# Pairing a minibinder with a strand-rich protein surface

An exposed strand edge poses a double chemical problem: its backbone needs hydrogen-bond partners, while the greasy and charged side chains around it each need suitable neighbours in exchange for the water they lose. The target here, a DUF4242 domain-containing protein from the Terrabacteria group, presents such a site.

Target sequence, possibly one domain of the protein: MAEYLVELYLPRADEATAQRREEQARLAAQQVTSEGTLVRYLQSIFVPEEETCFYLYEAASPDAVREAARRAQLPCDRVTEAISRPKGETPY

Starting minibinder, 86 residues: SIPRRELLRLIREALEEYDIENPIVVAWDEEPENEEEVGEEGRVLTIYAYYEDEEGRYKVLIIEYIREGGRWRVREARIRKIEENN

Computed backbone of the complex, before any changes:
Amino acid sequence: MAEYLVELYLPRADEATAQRREEQARLAAQQVTSEGTLVRYLQSIFVPEEETCFYLYEAASPDAVREAARRAQLPCDRVTEAISRPKGETPY
Amino acid sequence: SIPRRELLRLIREALEEYDIENPIVVAWDEEPENEEEVGEEGRVLTIYAYYEDEEGRYKVLIIEYIREGGRWRVREARIRKIEENN
């Protein structure tokens, strides 16, 4: 299992899209996992000044993340690798 | 793609330059994704380091590198506020 980010455009004023994407990201990941492909939606990180939202996943592969994103109707162009740190540990 | 050792060195150098001791998440993206499509010159590597500053505020350091002359040169660096949606 590794961690990945999906990066999407999100204008500041579009709360409806933000809320929809959060809900669908969570639900889609659960559905894909129930079908046997491990992927878990963890959280989103919104950077208003960049009009960008990152969706953090834990998954078996980047392809699992792409499938979850497709089901969540996230216009996923890129899946980037990430390292996150449990509290008190160094990720490197 | 960038060798893991070189990537980790760039990450460490960035964290040291911006005094980030305990990043929460470090991510990177290299364009284009397909190495075979384009040679090494002109490739872009972006590093994202999400961290909590000394005042407890969440930030992201965004550094863009461009591959030139056999090395990665910083093209742009910026720090932004982030909003956490759990």

The binder's first strand pairs with the target backbone at E81, I83 and R85, and its fifth strand pairs at target F46. All structures and binding effects described here come from computation, not measurement. Each round compares a variant with the reference, the best design so far.

## 1. E84D

Q: Binder E84, on the fifth strand, only grazes target Q43. How would you characterise the impact of E84D on the bound state?

A: Its predicted stability is about the same, so the starting design remains the reference. The variant has no reliable pose, which leaves the shorter acid's contacts uncertain.

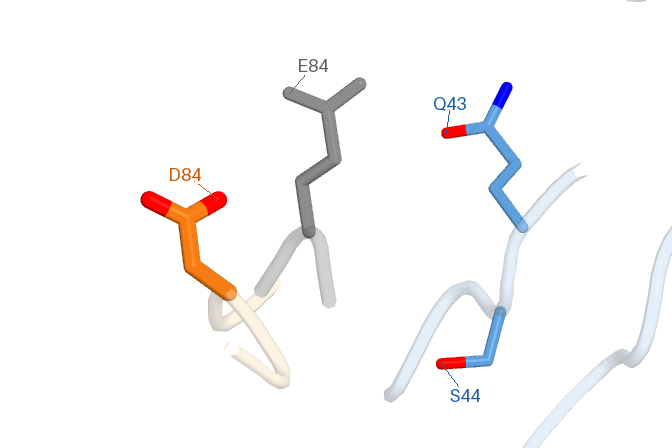
E84D beside target Q43 and S44, with the old side chain gray, the new one orange and target residues blue. Here and below, any dashes link polar atoms that lie close in one sampled model; a bond that most other predictions lack is treated as absent in the text.

## 2. W28N

Q: Binder W28, on the first strand, hydrogen-bonds with target E81, backbone included, and rests against E81, A82 and I83. Plainly, does W28N help or harm binding?

A: Neither, really, in the prediction, and W28 stays. N28 hydrogen-bonds to target E7 and the pose shifts: binder I24 and V26 lose their backbone bonds, while binder V25 gains one to target I83. The new arrangement may offset the losses.

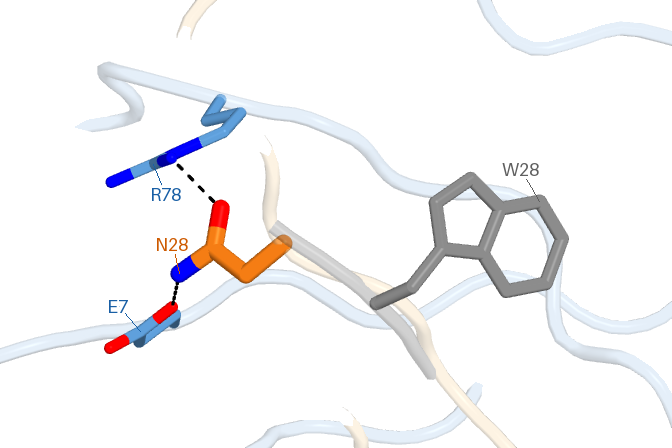
W28N with target E7 and R78, the old binder laid onto the new pose.

## 3. N85Q

Q: Binder N85, on the fifth strand, makes a backbone hydrogen bond to target S44. How does N85Q stack up against the reference?

A: Roughly level in predicted binding, so N85 stays. The pose is too uncertain to say what the longer amide touches.

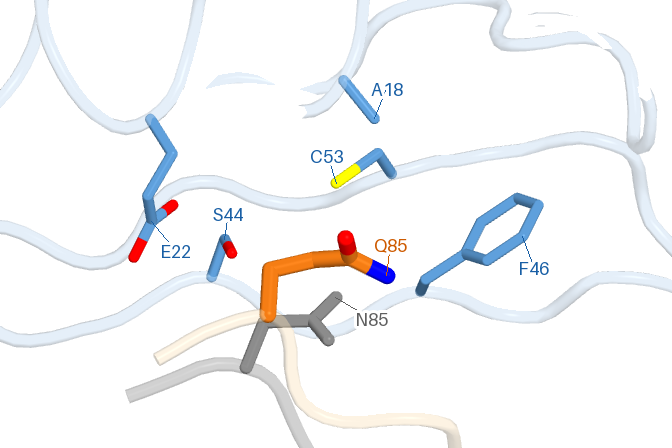
N85Q with target A18, E22, S44, F46 and C53.

## 4. D29W

Q: Binder D29, on the first strand, forms a salt bridge with target R78 and touches T80. Does D29W make the binder stick better?

A: Yes, predicted binding improves, and this variant becomes the reference. W29 lies against target R78, V79 and T80. Its broad ring probably buries enough surface to outweigh the lost charge pair.

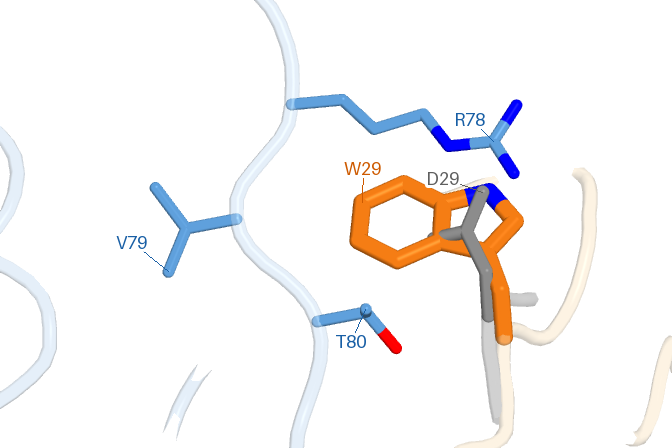
D29W with target R78, V79 and T80.

## 5. R80Y

Q: Binder R80, on the fourth strand, lies along target V47, E49 and E50 and forms a salt bridge with E50. Is R80Y worth it?

A: Probably not; binding is predicted to fall sharply, and R80 stays. Losing a positive charge beside two acids might contribute, but without a trustworthy pose the cause is unclear.

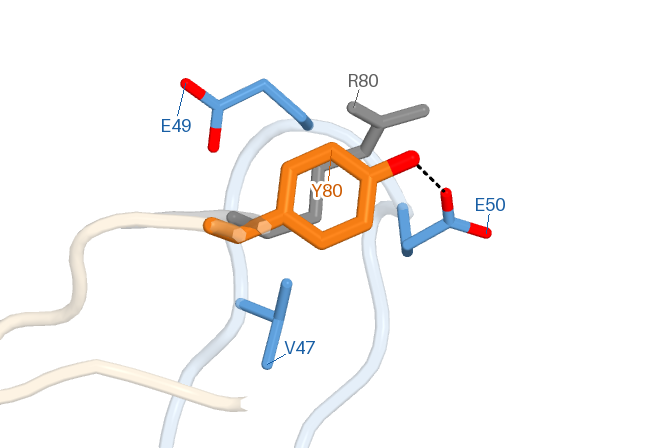
R80Y with target V47, E49 and E50.

## 6. I62N

Q: Binder I62, on the third strand, leans on target E50. What does I62N do to the bound state?

A: It is predicted to be destabilised, so I62 stays. N62 has no lasting target contact, and binder W29 loses touch with target V79. A small polar amide probably covers the glutamate's carbon stem less well than isoleucine does.

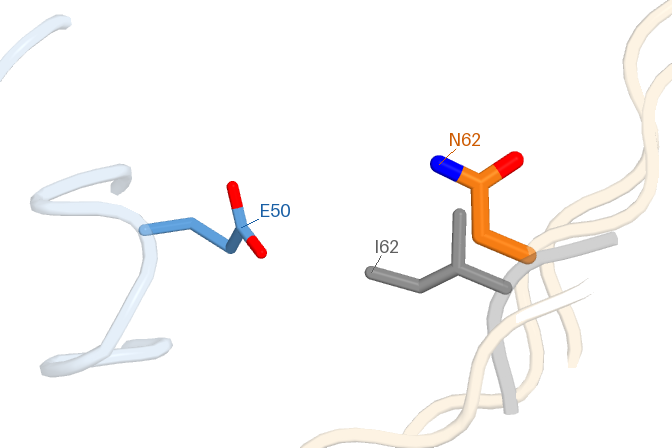
I62N with target E50.

## 7. Y50F

Q: Binder Y50, on the second strand, sits against target I45 in the reference. Does Y50F help or harm binding?

A: It helps, by prediction, and joins W29 in the new reference. F50 contacts target L5, I45 and F54. Removing the hydroxyl, which is costly to bury without a partner, likely suits this hydrophobic patch.

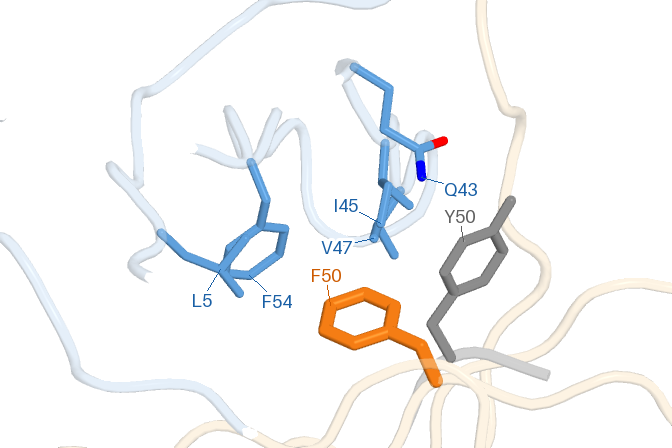
Y50F with target L5, Q43, I45, V47 and F54.

## 8. E83Y

Q: Binder E83, on the fifth strand, pairs backbones with target F46 and touches F46 and P48. Where does E83Y stand against the reference?

A: About level in computed binding, and it is not kept. Y83 retains the backbone bond and the P48 contact. Binder R80 gains a salt bridge to target E49, while binder W28 and Y48 lose hydrogen bonds, so the changes may cancel.

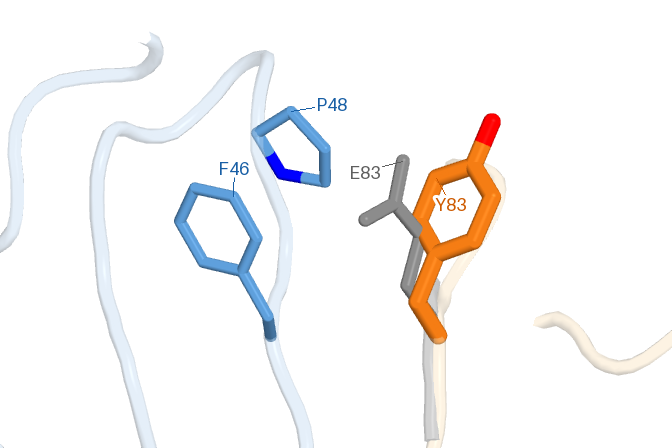
E83Y with target F46 and P48.

## 9. I62H

Q: Binder I62 still rests on target E50. Does I62H make the binder hold more tightly?

A: No, predicted binding is worse, and the reference stands. H62 finds no steady partner on the target, and binder Y48 loses its hydrogen bond to target R78. The flat, polar ring seems a poor substitute for a branched hydrocarbon.

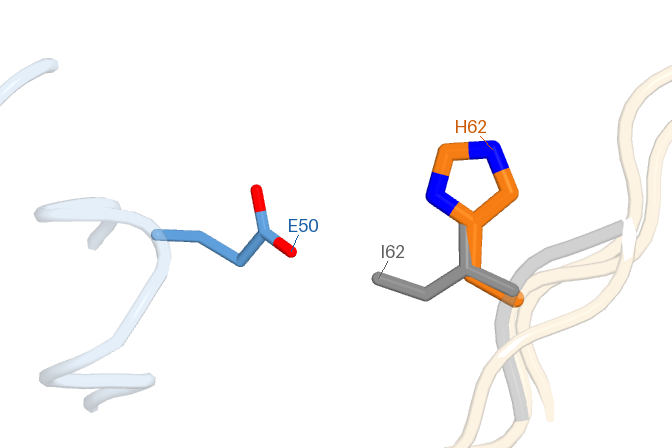
I62H with target E50.

## 10. I82Q

Q: Binder I82, in the loop before the fifth strand, touches target I45 and V47. Is I82Q worth making?

A: Not for binding; little change is expected, and I82 stays. Q82 keeps only the I45 contact. Binder Y48 loses its bond to target R78, but a new salt bridge from binder R4 to target E81 may compensate.

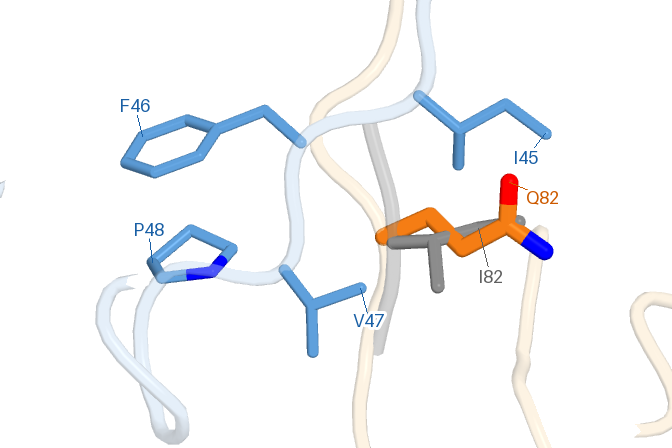
I82Q with target I45, F46, V47 and P48.

## 11. R80F

Q: Binder R80 spans target V47, E49 and E50, pairing its charge with E50. How does R80F affect the bound state?

A: Its modelled stability is essentially unaltered, so R80 stays. F80 covers the same residues without a salt bridge, although binder Y48 and I62 lose contacts. Charge therefore appears not to be indispensable. The contacts do not explain why the similar tyrosine fares so much worse.

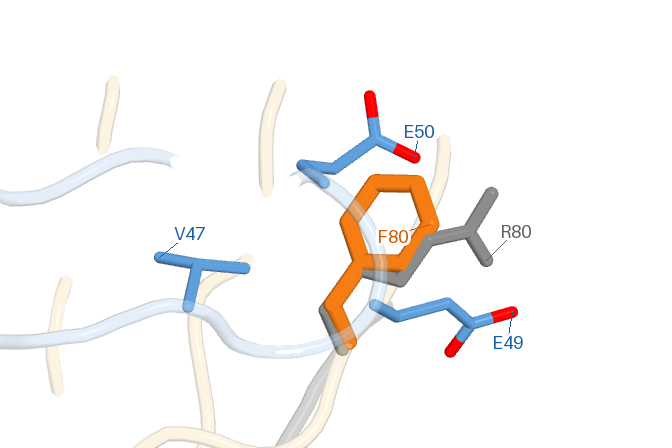
R80F with target V47, E49 and E50.

## 12. R80G

Q: R80G removes the binder side chain that lies across target V47, E49 and E50. Put plainly, does it help or harm?

A: It harms predicted binding greatly and is dropped. G80 merely brushes target E49, binder I82 loses target V47, and binder W28 and Y48 lose hydrogen bonds. Glycine offers neither charge nor bulk, and its flexibility may loosen the strand.

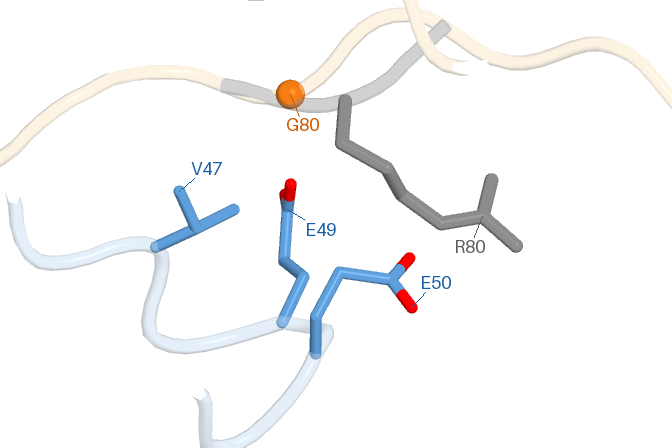
R80G with target V47, E49 and E50.

## 13. W28S+E83I

Q: Binder W28 pairs backbones with target E81 and touches E81 through I83; binder E83 pairs with target F46 and touches F46 and P48. How does W28S+E83I compare with the reference?

A: Roughly level in predicted binding, so neither replacement is kept. Binder S28 hydrogen-bonds to target R78, and binder I83 preserves the glutamate's contacts, while binder A27, Y48 and F50 lose contacts. The separate effects cannot be untangled.

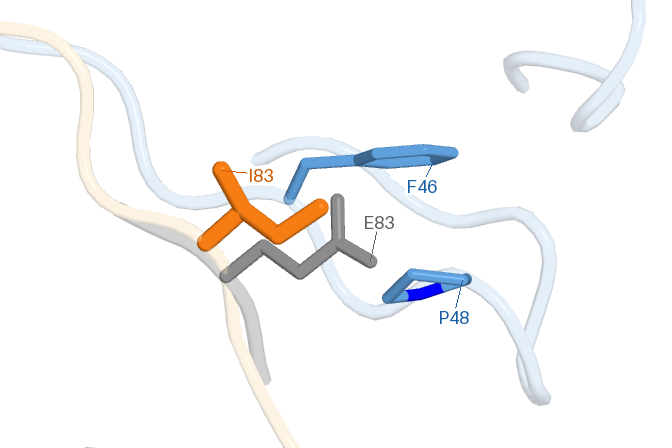
E83I with target F46 and P48.

## 14. L8F+W29D

Q: Binder L8, on the first helix, scarcely reaches target I83, while binder W29 covers target R78, V79 and T80. Does L8F+W29D make the binder stick better?

A: Yes, computed binding improves, and both replacements enter the reference. F8 contacts target I83, P91 and Y92, while D29 restores the salt bridge to target R78 and touches T80. Binder R4 gains a salt bridge to target E81, and binder Y48 loses its bond to target R78. Added hydrophobic burial and charge pairing may both contribute. Although round 4 favours tryptophan at 29, L8F is never tested alone, so the gain belongs to the pair.

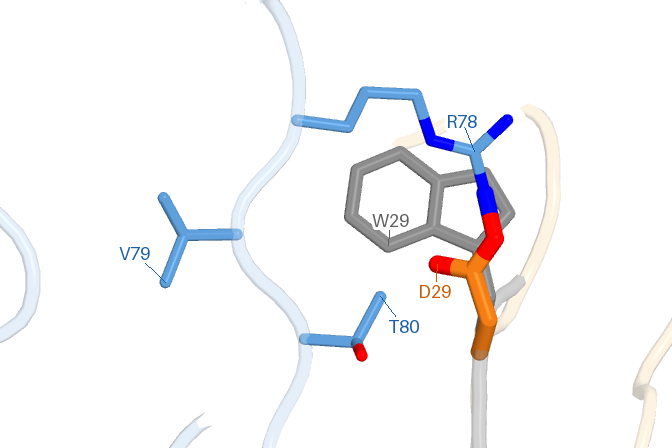
W29D with target R78, V79 and T80.

## 15. D29S

Q: Binder D29 again pairs with target R78 and touches T80. Is D29S worthwhile?

A: Probably not; binding is predicted to fall, and D29 stays. S29 keeps only the T80 contact. Serine likely suffers from having neither aspartate's charge nor tryptophan's broad surface to offer the arginine.

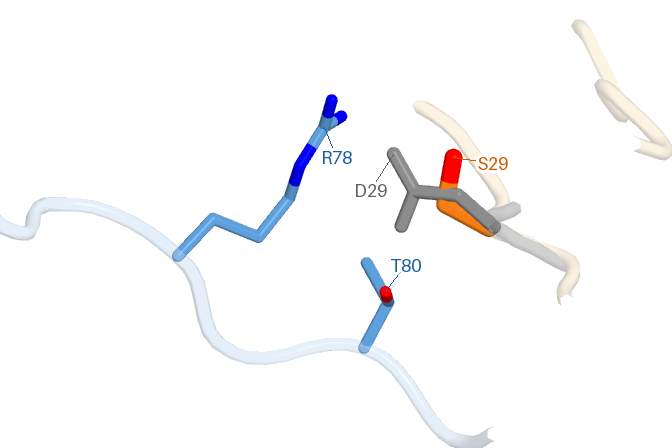
D29S with target R78 and T80.

## 16. I62H

Q: Binder I62 also touches target E50 in the reference carrying F8 and D29. What is the impact of I62H on this bound state?

A: It is again predicted to be destabilised, and I62 stays. H62 makes no consistent target contact, and binder F8 and P23 lose target P91 and Y92, respectively. The repeat suggests a poor local fit in either background.

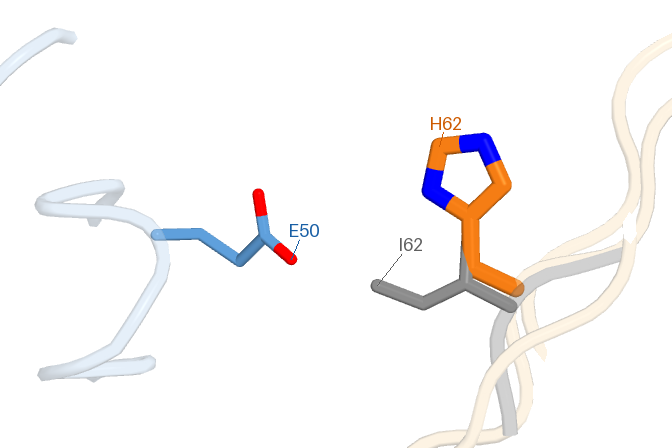
I62H with target E50.

## 17. E84I

Q: Binder E84 only skims target Q43 and S44. Does E84I help binding or harm it?

A: It is predicted to help, and the variant becomes the reference. I84 settles against target I45. A hydrophobic side chain probably adds burial that an acid, long or short, does not supply.

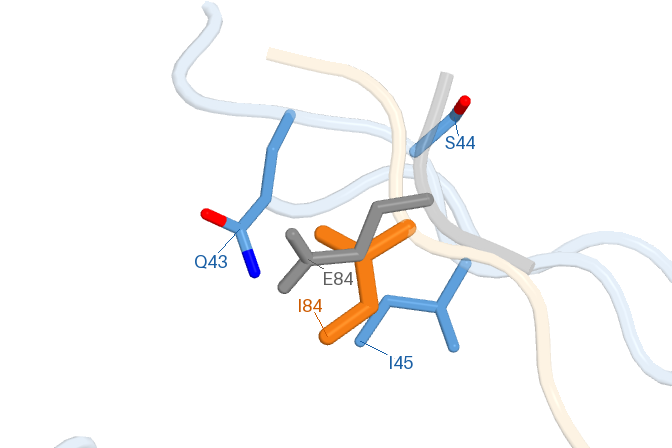
E84I with target Q43, S44 and I45.

## 18. R80I

Q: Binder R80 still covers target V47, E49 and E50, with its salt bridge to E50. How does R80I stack up against the reference?

A: Far behind in predicted binding, so R80 stays. I80 touches the same residues without the salt bridge, and binder V60 and I62 lose target V47 and E50, respectively. Since uncharged phenylalanine is tolerated, the short, branched shape may be the trouble.

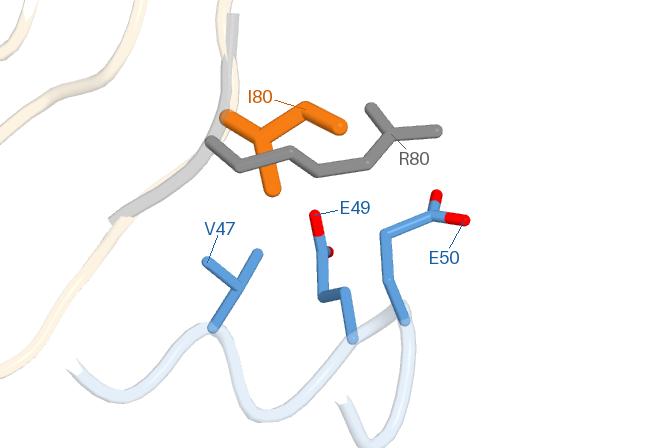
R80I with target V47, E49 and E50.

## The overall best design

The round 17 variant ranks highest, with predicted binding far better than the start. It carries L8F+Y50F+E84I, and position 29 is back to its original aspartate. Its interface is confidently modelled, though real binding remains unknown.

Final sequence: SIPRRELFRLIREALEEYDIENPIVVAWDEEPENEEEVGEEGRVLTIYAFYEDEEGRYKVLIIEYIREGGRWRVREARIRKIEINN

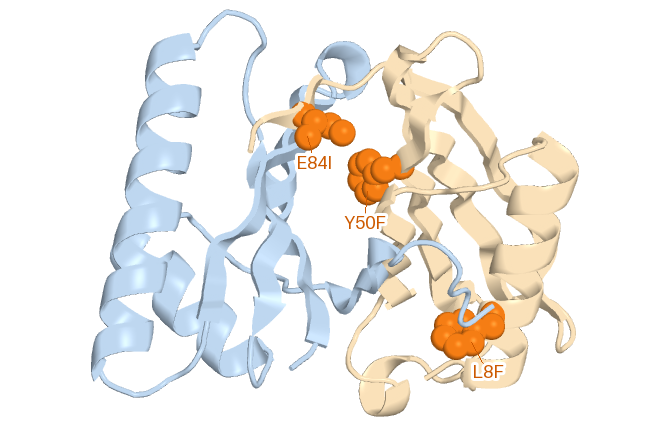
The whole final complex, with the target pale blue, the binder pale orange and side chains that differ from the start as orange spheres.

## What this target wants from a binder

The predictions favour backbone pairing in two places: binder I24, V26 and W28 with target R85, I83 and E81, and binder E83 and N85 with target F46 and S44. Around this frame they favour hydrophobic side chains, with binder F50 on target I45 and F54, and binder I84 on target I45. The best design also sets binder F8 against target I83, P91 and Y92, a choice supported only as part of a pair.

Near the target's charges, shape appears to matter alongside charge. Binder position 29 does best with aspartate or tryptophan facing target R78, and position 62 with isoleucine against target E50. Binder position 80 suits arginine across target V47, E49 and E50, with phenylalanine about level.

The replacements tried at binder 28, 82, 83 and 85 change predicted binding little, although W28N shifts the pose and N85Q leaves it uncertain. The predictions argue against serine at 29, asparagine or histidine at 62 and, most strongly, glycine, isoleucine or tyrosine at 80.